A lone histidine, set in a loop just after a proline and a glycine, was the only aromatic residue at the binding site on the target, a glyoxalase from an Actinomycetes bacterium. The binder was a nanobody. None of its variants was made or assayed, so all structures and binding effects are computed predictions.

Target sequence: MRLHHVNIAVHPDLLEAEMGFLAGCLGLSRLDPGPELAERARWYEFPDGSQVHLSRTTDPISTRPGHIALDVGDALDEIDQRLVAAGLSPQRQQGREPAVSLVSDPAGHLWELRAPD

Starting nanobody: QVQLVESGGGLVQAGGSLRLSCAASGSIAFVVEMGWYRQAPGKQREVVATSASPFAIHYADSVKGRFTISRDNDKNTVDLQMNNLKPEDTADYYCRANILTEDDEQGDYWGQGTQVTVSS

The predicted pose of the binder on its target:
């Protein structure tokens, strides 16, 4: 058994910024959902084939307890630099082994980006 | 443990201004979201303003244009600048934060509240 996908609800005004976070900062590949869903579906894929799906909500952004943690291999410093260039504020955790950065994405969800154990 | 401490409440005339401040302290790895809620006597607690990221700031309709939320991530503080105050803004104001602790626990924390009274 393995993770198929997570769904992340995003306010429509923040959708493009969230897509830039997934593709531009994290480097995820956008999936082609097929012609019937192409204008609505926003699906992204990790190298292992698990996915992130963006859905839309008009509810006020309210952080629920919980976060996503990614093993980013050797790319942690490079990803932190892309996050800063995108106007986000990754926080490298002091004294952590393995190395970890914590960041809120544009939609206000917490991500943990970590080097391999 | 994590503590939230509010300050800046008080008595003010209608049309006046107050600035609330809240500081989070303790075993904090990351502050995910900070915001302000209020509760008038006999009413349910309601959201006033929240900041989940530089891109994600929300205001209740009743305060939009009059109140401004701001965060200082280096100090783990959130402020609420309240201008053009009205008697209906009278309430206890509570700081809320969503925090990841150093023990890898993520959850909501609340301050004790600070009273704002707006006289007519």
């Amino acid at each position: 058994m393995r993770l198929h996908h997570v769904n992340i609800a995003v306010h429509p005004d923040l959708l493009e910024a969230e897509m830039g976070f997934l593709a531009g900062c994290l480097g995820l590949s956008r999936l082609d959902p097929g012609p019937e869903l192409a204008e609505r579906a926003r699906w992204y894929e990790f190298p292992d084939g698990s996915q992130v799906h963006l859905s839309r909500t008009t509810d006020p952004i309210s952080t629920r307890p919980g976060h996503i943690a990614l093993d980013v291999g050797d790319a942690l410093d490079e990803i932190d630099q892309r996050l800063v260039a995108a106007g986000l504020s990754p926080q490298r955790q002091q004294g952590r082994e393995p190395a970890v950065s914590l960041v809120s994405d544009p939609a206000g969800h917490l991500w943990e980006l970590r080097a391999p154990d | 443990q994590v503590q939230l401490v509010e300050s800046g409440g008080g008595l003010v005339q209608a049309g006046g201004s107050l600035r609330l401040s809240c500081a989070a302290s303790g075993s904090i790895a990351f502050v995910v979201e900070m915001g302000w809620y209020r509760q008038a006597p006999g009413k349910q607690r309601e959201v006033v303003a929240t900041s989940a990221s530089p891109f994600a700031i929300h205001y209740a309709d009743s305060v939009k244009g009059r109140f401004t939320i701001s965060r200082d991530n280096d100090k783990n503080t959130v402020d609420l600048q309240m201008n053009n105050l009205k008697p209906e803004d009278t309430a206890d104001y509570y700081c809320r934060a969503n925090i990841l602790t150093e023990d890898d626990e993520q959850g909501d924390y609340w301050g004790q509240g600070t009273q704002v009274t707006v006289s007519s």

Residues are numbered sequentially along each chain, not by an antibody scheme.

## Trial 1: Position 56

Changing alanine 56 to asparagine in the binder's CDR2 decreased predicted affinity. The alanine had only grazed target Leu14, Ile61, Pro106 and Ala107. Asparagine packed against Leu14 and hydrogen-bonded to the Ala107 backbone, but binder Ala29 and Glu33 lost their bonds to target Gln93 and Thr63, which may have outweighed the gain. The starting design was retained.

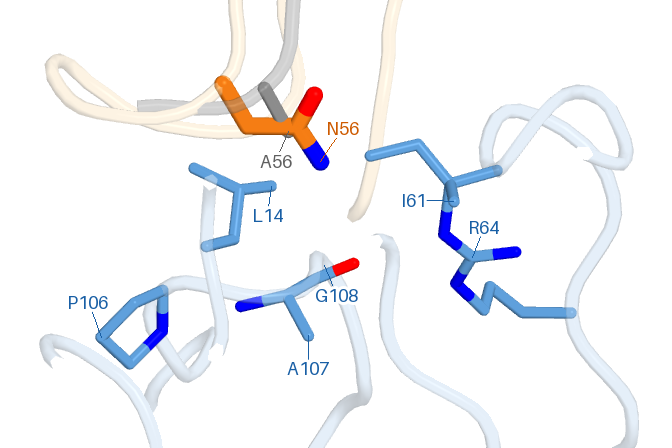
Alanine 56 (gray) to asparagine (orange), with target residues including Leu14 and Ala107 in blue. Throughout, dashed lines are the polar contacts of just the one model drawn; a bond that most other predictions lack is treated as absent in the text.

## Trial 2: Position 30

Mutating phenylalanine 30 to tryptophan in CDR1 also lowered predicted affinity and was discarded. Both rings lay on a strand patch formed by target Gln91, Leu102, Val103 and Leu110, and tryptophan added a hydrogen bond to Ser104. Binder Ala29 and Glu33 again lost their bonds, perhaps because the larger ring displaced the loop.

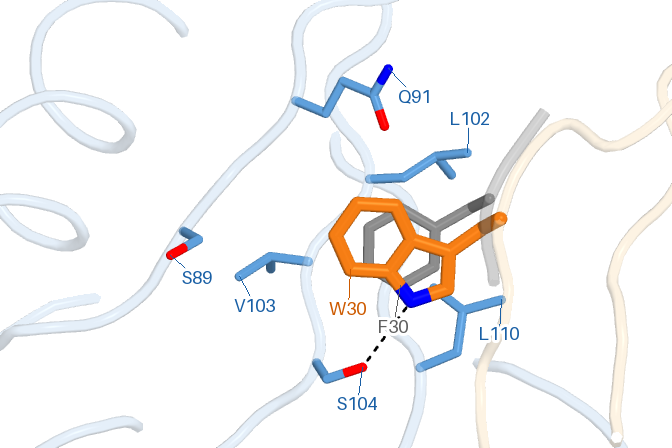
Phenylalanine 30 to tryptophan, with target Gln91, Leu102, Ser104 and Leu110.

## Trial 3: Positions 98 and 106

Two CDR3 mutations, asparagine 98 to isoleucine and glutamine 106 to tyrosine, together increased predicted affinity. Isoleucine rested on target Thr63, as asparagine had. Tyrosine kept glutamine's packing and backbone hydrogen bond at target Gly66, while also contacting Pro65 and Leu110 and bonding to His67. Its broad ring and hydroxyl offered a plausible explanation, although the mutations were not separated. Both were carried forward.

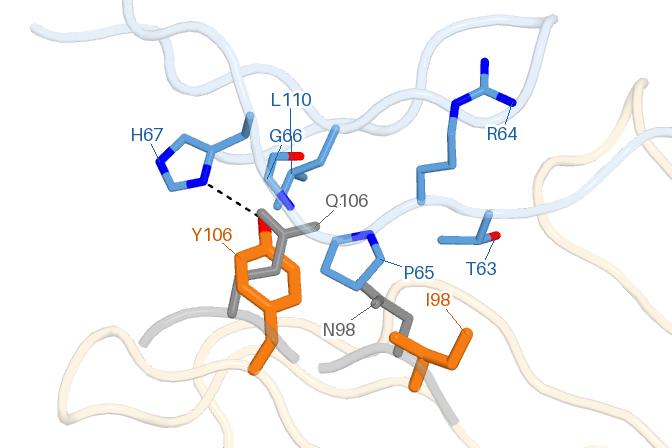
Asparagine 98 to isoleucine and glutamine 106 to tyrosine, with target Thr63, Pro65, Gly66 and His67.

## Trial 4: Positions 32 and 52

With valine 32 to tryptophan and alanine 52 to asparagine, predicted affinity fell below that of the best design so far. Tryptophan spread from CDR1 over target Thr63, Arg64, Pro65 and Leu110, and both new residues reached Gly108. However, binder Phe30, Glu33 and Ser53 each lost packing, suggesting that the added bulk disturbed its neighbors. Neither mutation was kept.

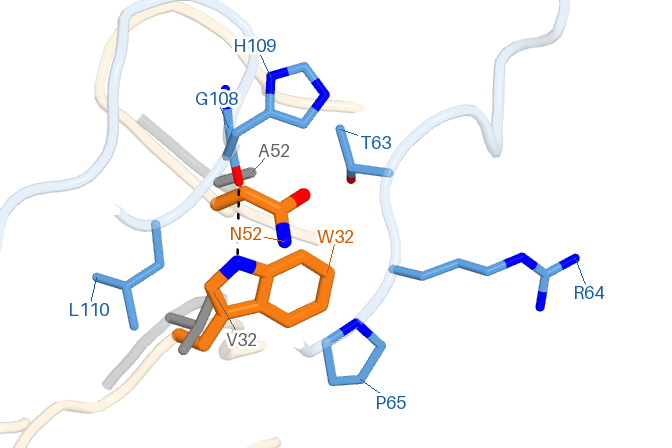
Valine 32 to tryptophan and alanine 52 to asparagine, with target Thr63, Pro65 and Gly108.

## Trial 5: Positions 53 and 55

Serine 53 to alanine and phenylalanine 55 to tyrosine, both in CDR2, sharply decreased predicted affinity and were dropped. Alanine gave up serine's packing on target Pro106 and its hydrogen bond to that backbone. Tyrosine touched target Leu14 but left the nonpolar cluster of Ala17, Leu88 and Pro106, where a hydroxyl may have been unwelcome. Either loss could have been responsible.

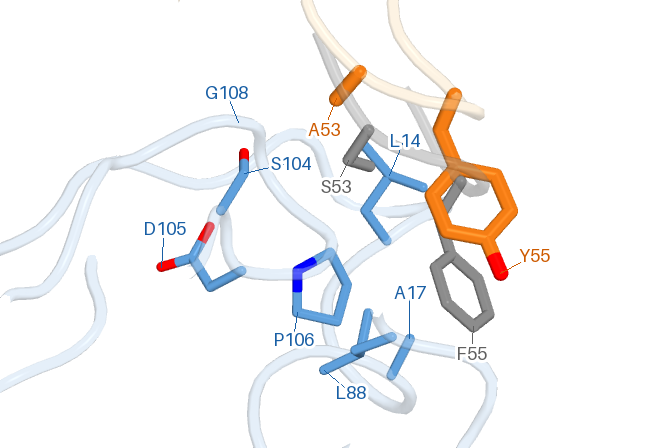
Serine 53 to alanine and phenylalanine 55 to tyrosine, with target Leu14, Ala17, Leu88 and Pro106.

## Trial 6: Position 106

Changing tyrosine 106 to leucine caused a large decrease in predicted affinity. Leucine merely brushed target Arg64 and Gly66, losing the ring's packing and the hydrogen bonds to Gly66 and His67. Hydrophobicity alone apparently could not replace tyrosine's reach and polarity, so tyrosine stayed.

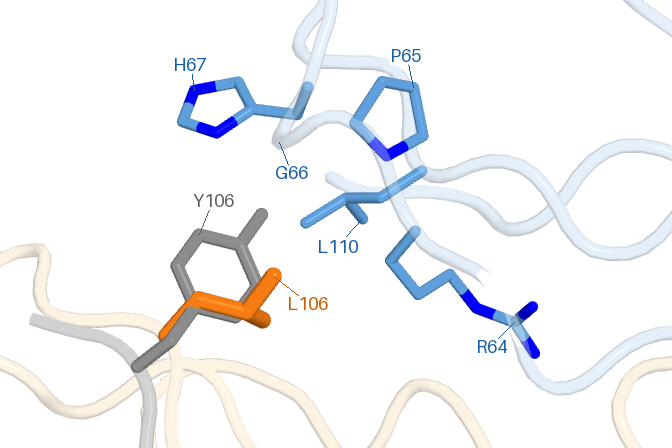
Tyrosine 106 to leucine, with target Pro65, Gly66, His67 and Leu110.

## Trial 7: Positions 30 and 52

When phenylalanine 30 to leucine was paired with alanine 52 to leucine, predicted affinity dropped steeply. Binder Leu30 remained on the strand patch but no longer reached target Val103 or Ser104. Binder Leu52 exchanged a backbone hydrogen bond to Ser104 for packing on target Ser62, Thr63 and Gly108. The cost could not be assigned to either mutation, and both were rejected.

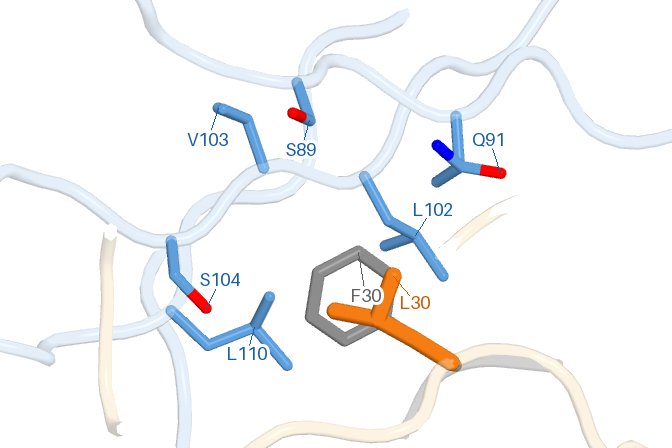
Phenylalanine 30 to leucine, with target Gln91, Leu102, Val103 and Ser104.

## Trial 8: Positions 31 and 106

Valine 31 to isoleucine, combined with tyrosine 106 to glutamine, greatly reduced predicted affinity and was set aside. Neither residue at position 31 made lasting contact with the target. Glutamine held on to target Gly66 but lacked tyrosine's contacts with Pro65, His67 and Leu110. That seemed the likelier cause, though an indirect effect of isoleucine remained possible.

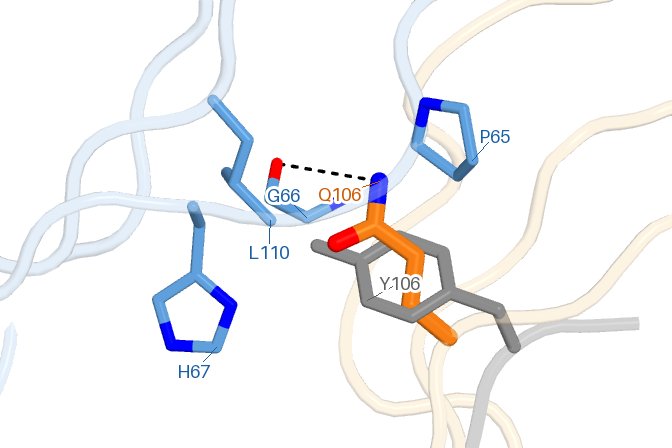
Tyrosine 106 to glutamine, with target Pro65, Gly66, His67 and Leu110.

## Trial 9: Position 29

After mutation of alanine 29 to proline, predicted affinity was far lower. This CDR1 residue's backbone hydrogen bond moved from target Gln93 to Gln91, while binder Phe30 and Ser53 lost hold of target Ser104 and Pro106, respectively. Proline restricts the backbone and lacks an amide hydrogen, so it may have reseated the loop. Alanine was retained.

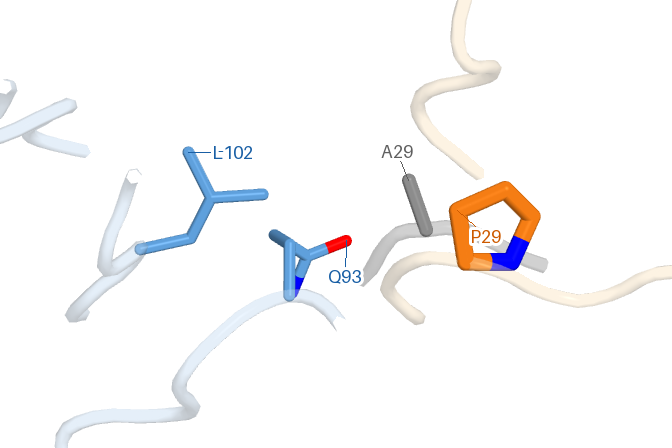
Alanine 29 to proline, with target Gln93 and Leu102.

## Trial 10: Position 52

Changing alanine 52 to tyrosine raised predicted affinity. In place of a backbone hydrogen bond to target Ser104, tyrosine bonded to the Ile61 backbone and packed against Ile61 and Ser62. Binder Pro54, Ala56 and framework Asn73 also gained packing on target Leu14's side of the site or nearby, touching Leu88, Leu14 and Ser89, respectively, which suggested a closer fit. Tyr52 joined Ile98 and Tyr106 in the best design so far.

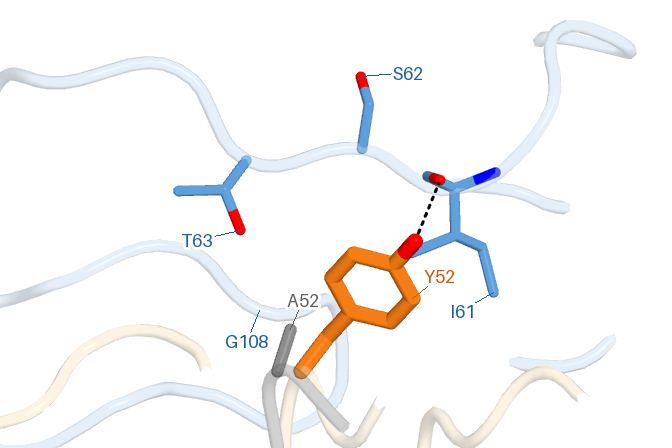
Alanine 52 to tyrosine, with target Ile61, Ser62 and Thr63.

## Trial 11: Positions 30 and 55

Phenylalanine 30 to tyrosine with phenylalanine 55 to histidine decreased predicted affinity, and the pair was not kept. Tyrosine preserved the strand packing and added hydrogen bonds to the backbones of target Ser89 and Ser104. The smaller, more polar histidine kept target Pro106 but lost Ala17 and Leu88, possibly outweighing those bonds.

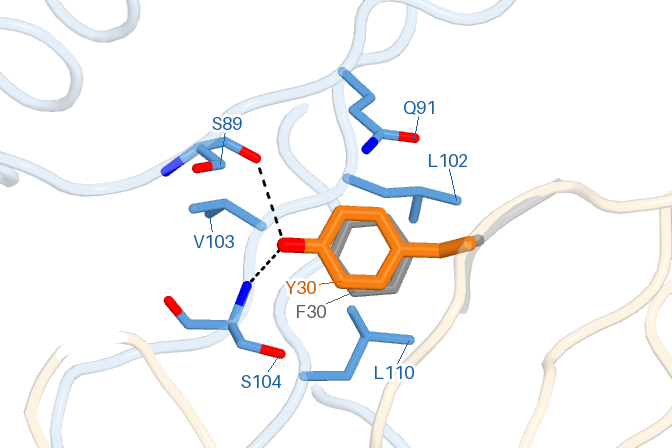
Phenylalanine 30 to tyrosine, with target Ser89, Leu102 and Ser104.

## Trial 12: Position 56

Mutating alanine 56 to threonine produced a large fall in predicted affinity. Threonine touched target Ile61 but lost Leu14, and binder Tyr52 lost both its packing and its hydrogen bond at Ile61. The branched side chain probably crowded this corner. As with asparagine earlier, enlargement cost contacts elsewhere, and alanine stayed.

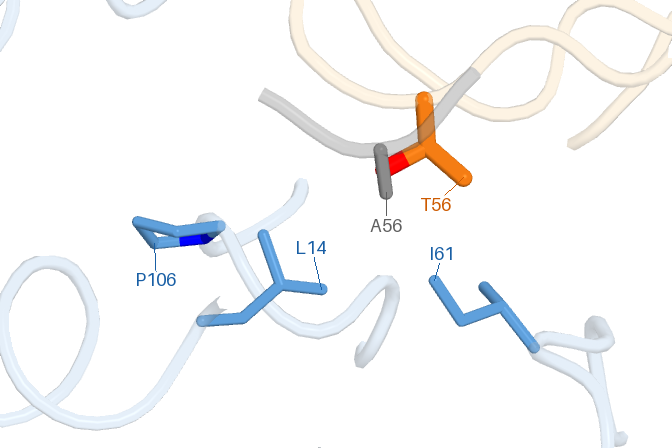
Alanine 56 to threonine, with target Leu14, Ile61 and Pro106.

## Trial 13: Position 32

Valine 32 to glutamine left predicted affinity about the same. Valine had only skimmed the surface, whereas glutamine packed against target Thr63 and hydrogen-bonded to the Gly108 backbone. The cost of ordering and desolvating a flexible amide may have cancelled the benefit. The mutation was not adopted.

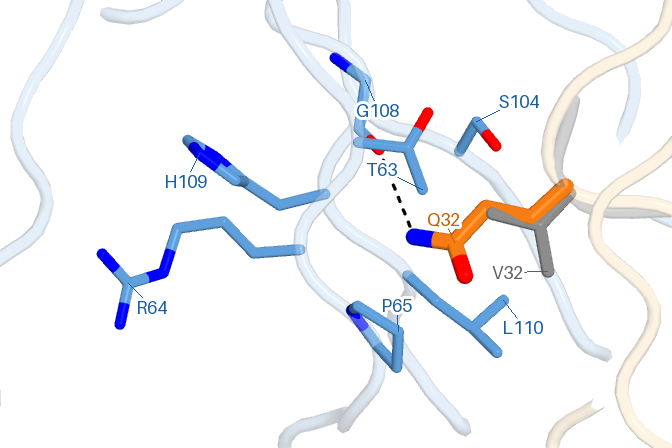
Valine 32 to glutamine, with target Thr63 and Gly108.

## Trial 14: Position 30

With phenylalanine 30 to isoleucine, predicted affinity was essentially unchanged, and phenylalanine was retained. Isoleucine kept target Gln91, Leu102 and Leu110 while losing Val103 and Ser104, so an aromatic ring appeared dispensable. Leucine had made the same contacts in trial 7, suggesting that those losses alone did not explain that decrease.

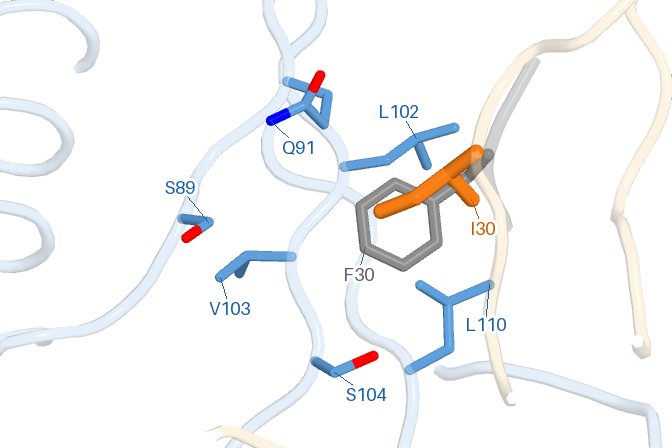
Phenylalanine 30 to isoleucine, with target Gln91, Leu102 and Leu110.

## Trial 15: Positions 32 and 52

Combining valine 32 to asparagine with tyrosine 52 to serine lowered predicted affinity. Asparagine reached target Thr63 and Gly108, as glutamine had without benefit. Serine restored the backbone bond to target Ser104 but gave up Ile61 and Ser62, making removal of the tyrosine the more plausible cause. Both mutations were discarded.

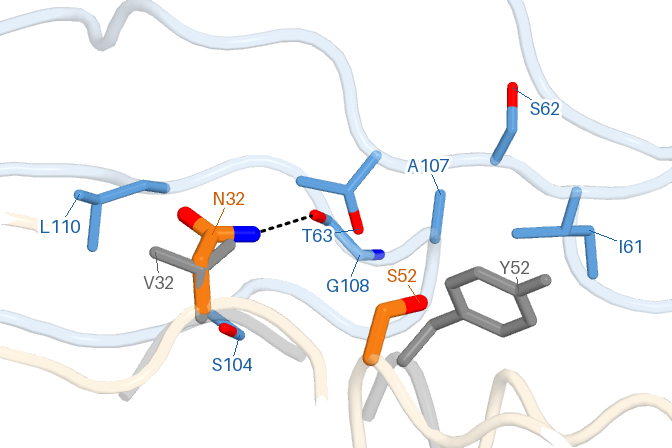
Valine 32 to asparagine and tyrosine 52 to serine, with target Ile61, Ser62, Thr63 and Gly108.

## Trial 16: Positions 30 and 55

Phenylalanine 30 to tryptophan and phenylalanine 55 to tyrosine together decreased predicted affinity severely and were rejected. Tryptophan stayed on the strand patch, but tyrosine found no stable partner. The nanobody shifted, and its Glu33 and Tyr52 lost hydrogen bonds to target Thr63 and Ile61. One or both enlarged side chains may have been incompatible with the earlier fit.

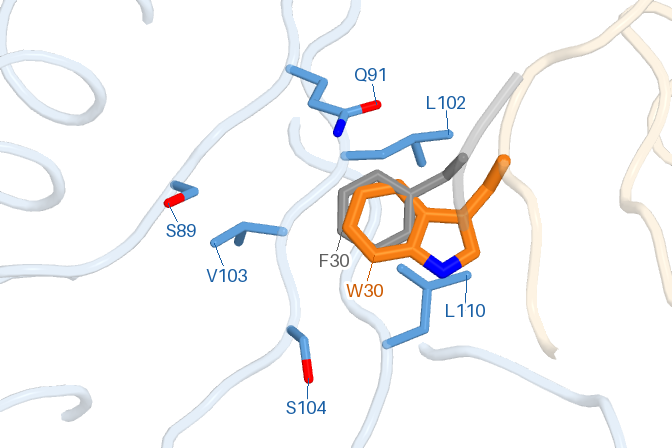
Phenylalanine 30 to tryptophan, with target Gln91, Leu102, Val103 and Leu110.

## Trial 17: Position 30

On its own, phenylalanine 30 to tyrosine increased predicted affinity and was kept. The ring preserved its strand packing, and the added hydroxyl apparently supplied the new hydrogen bonds to the target Ser89 and Ser104 backbones. Binder Leu100 also gained contact with target Leu110. Trial 11 differed only by histidine 55, which therefore accounted for that earlier decrease.

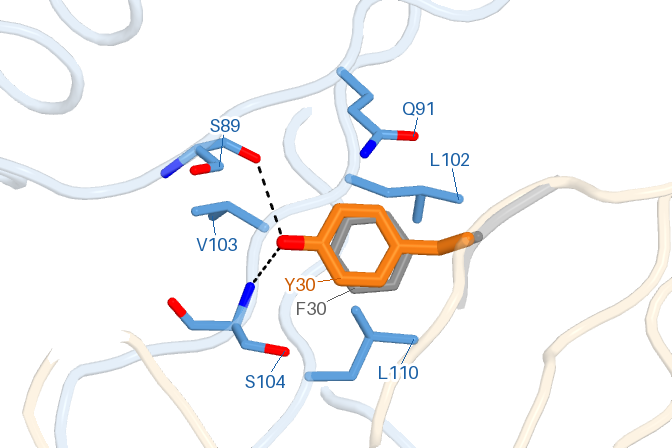
Phenylalanine 30 to tyrosine, with target Ser89, Gln91, Ser104 and Leu110.

## The resulting design

The best design overall came from trial 17. It carried the new residues Tyr30, Tyr52, Ile98 and Tyr106, with a confidently modelled interface and a predicted affinity far above that of the start.

Final nanobody: QVQLVESGGGLVQAGGSLRLSCAASGSIAYVVEMGWYRQAPGKQREVVATSYSPFAIHYADSVKGRFTISRDNDKNTVDLQMNNLKPEDTADYYCRAIILTEDDEYGDYWGQGTQVTVSS

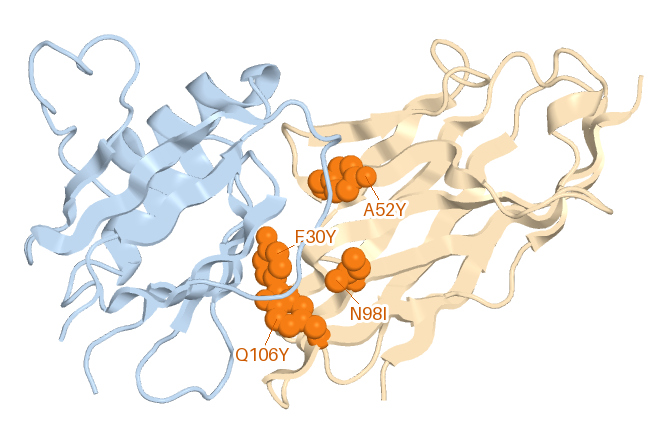
The final complex, with the target pale blue, the binder pale orange and the side chains changed from the start as orange spheres.

The predictions favored a tyrosine in each binding loop, pairing ring packing with hydrogen bonds to the target's backbone. Binder Tyr30 covered the strand patch, Tyr52 engaged target Ile61 and Ser62, and Tyr106 met target Pro65, Gly66 and His67. Binder Ile98 rested on target Thr63, though its own contribution was never isolated.

Around these anchors, the predictions favored a nonpolar phenylalanine at binder position 55, a small alanine at 56, and alanine over proline at 29. Serine at 53 was plausibly useful for its bond to target Pro106, while larger residues at 32 brought no evident gain. The changes to avoid were tryptophan at 30, polar rings at 55, extra bulk at 56 and, more broadly, new local contacts gained by disrupting those of neighboring residues.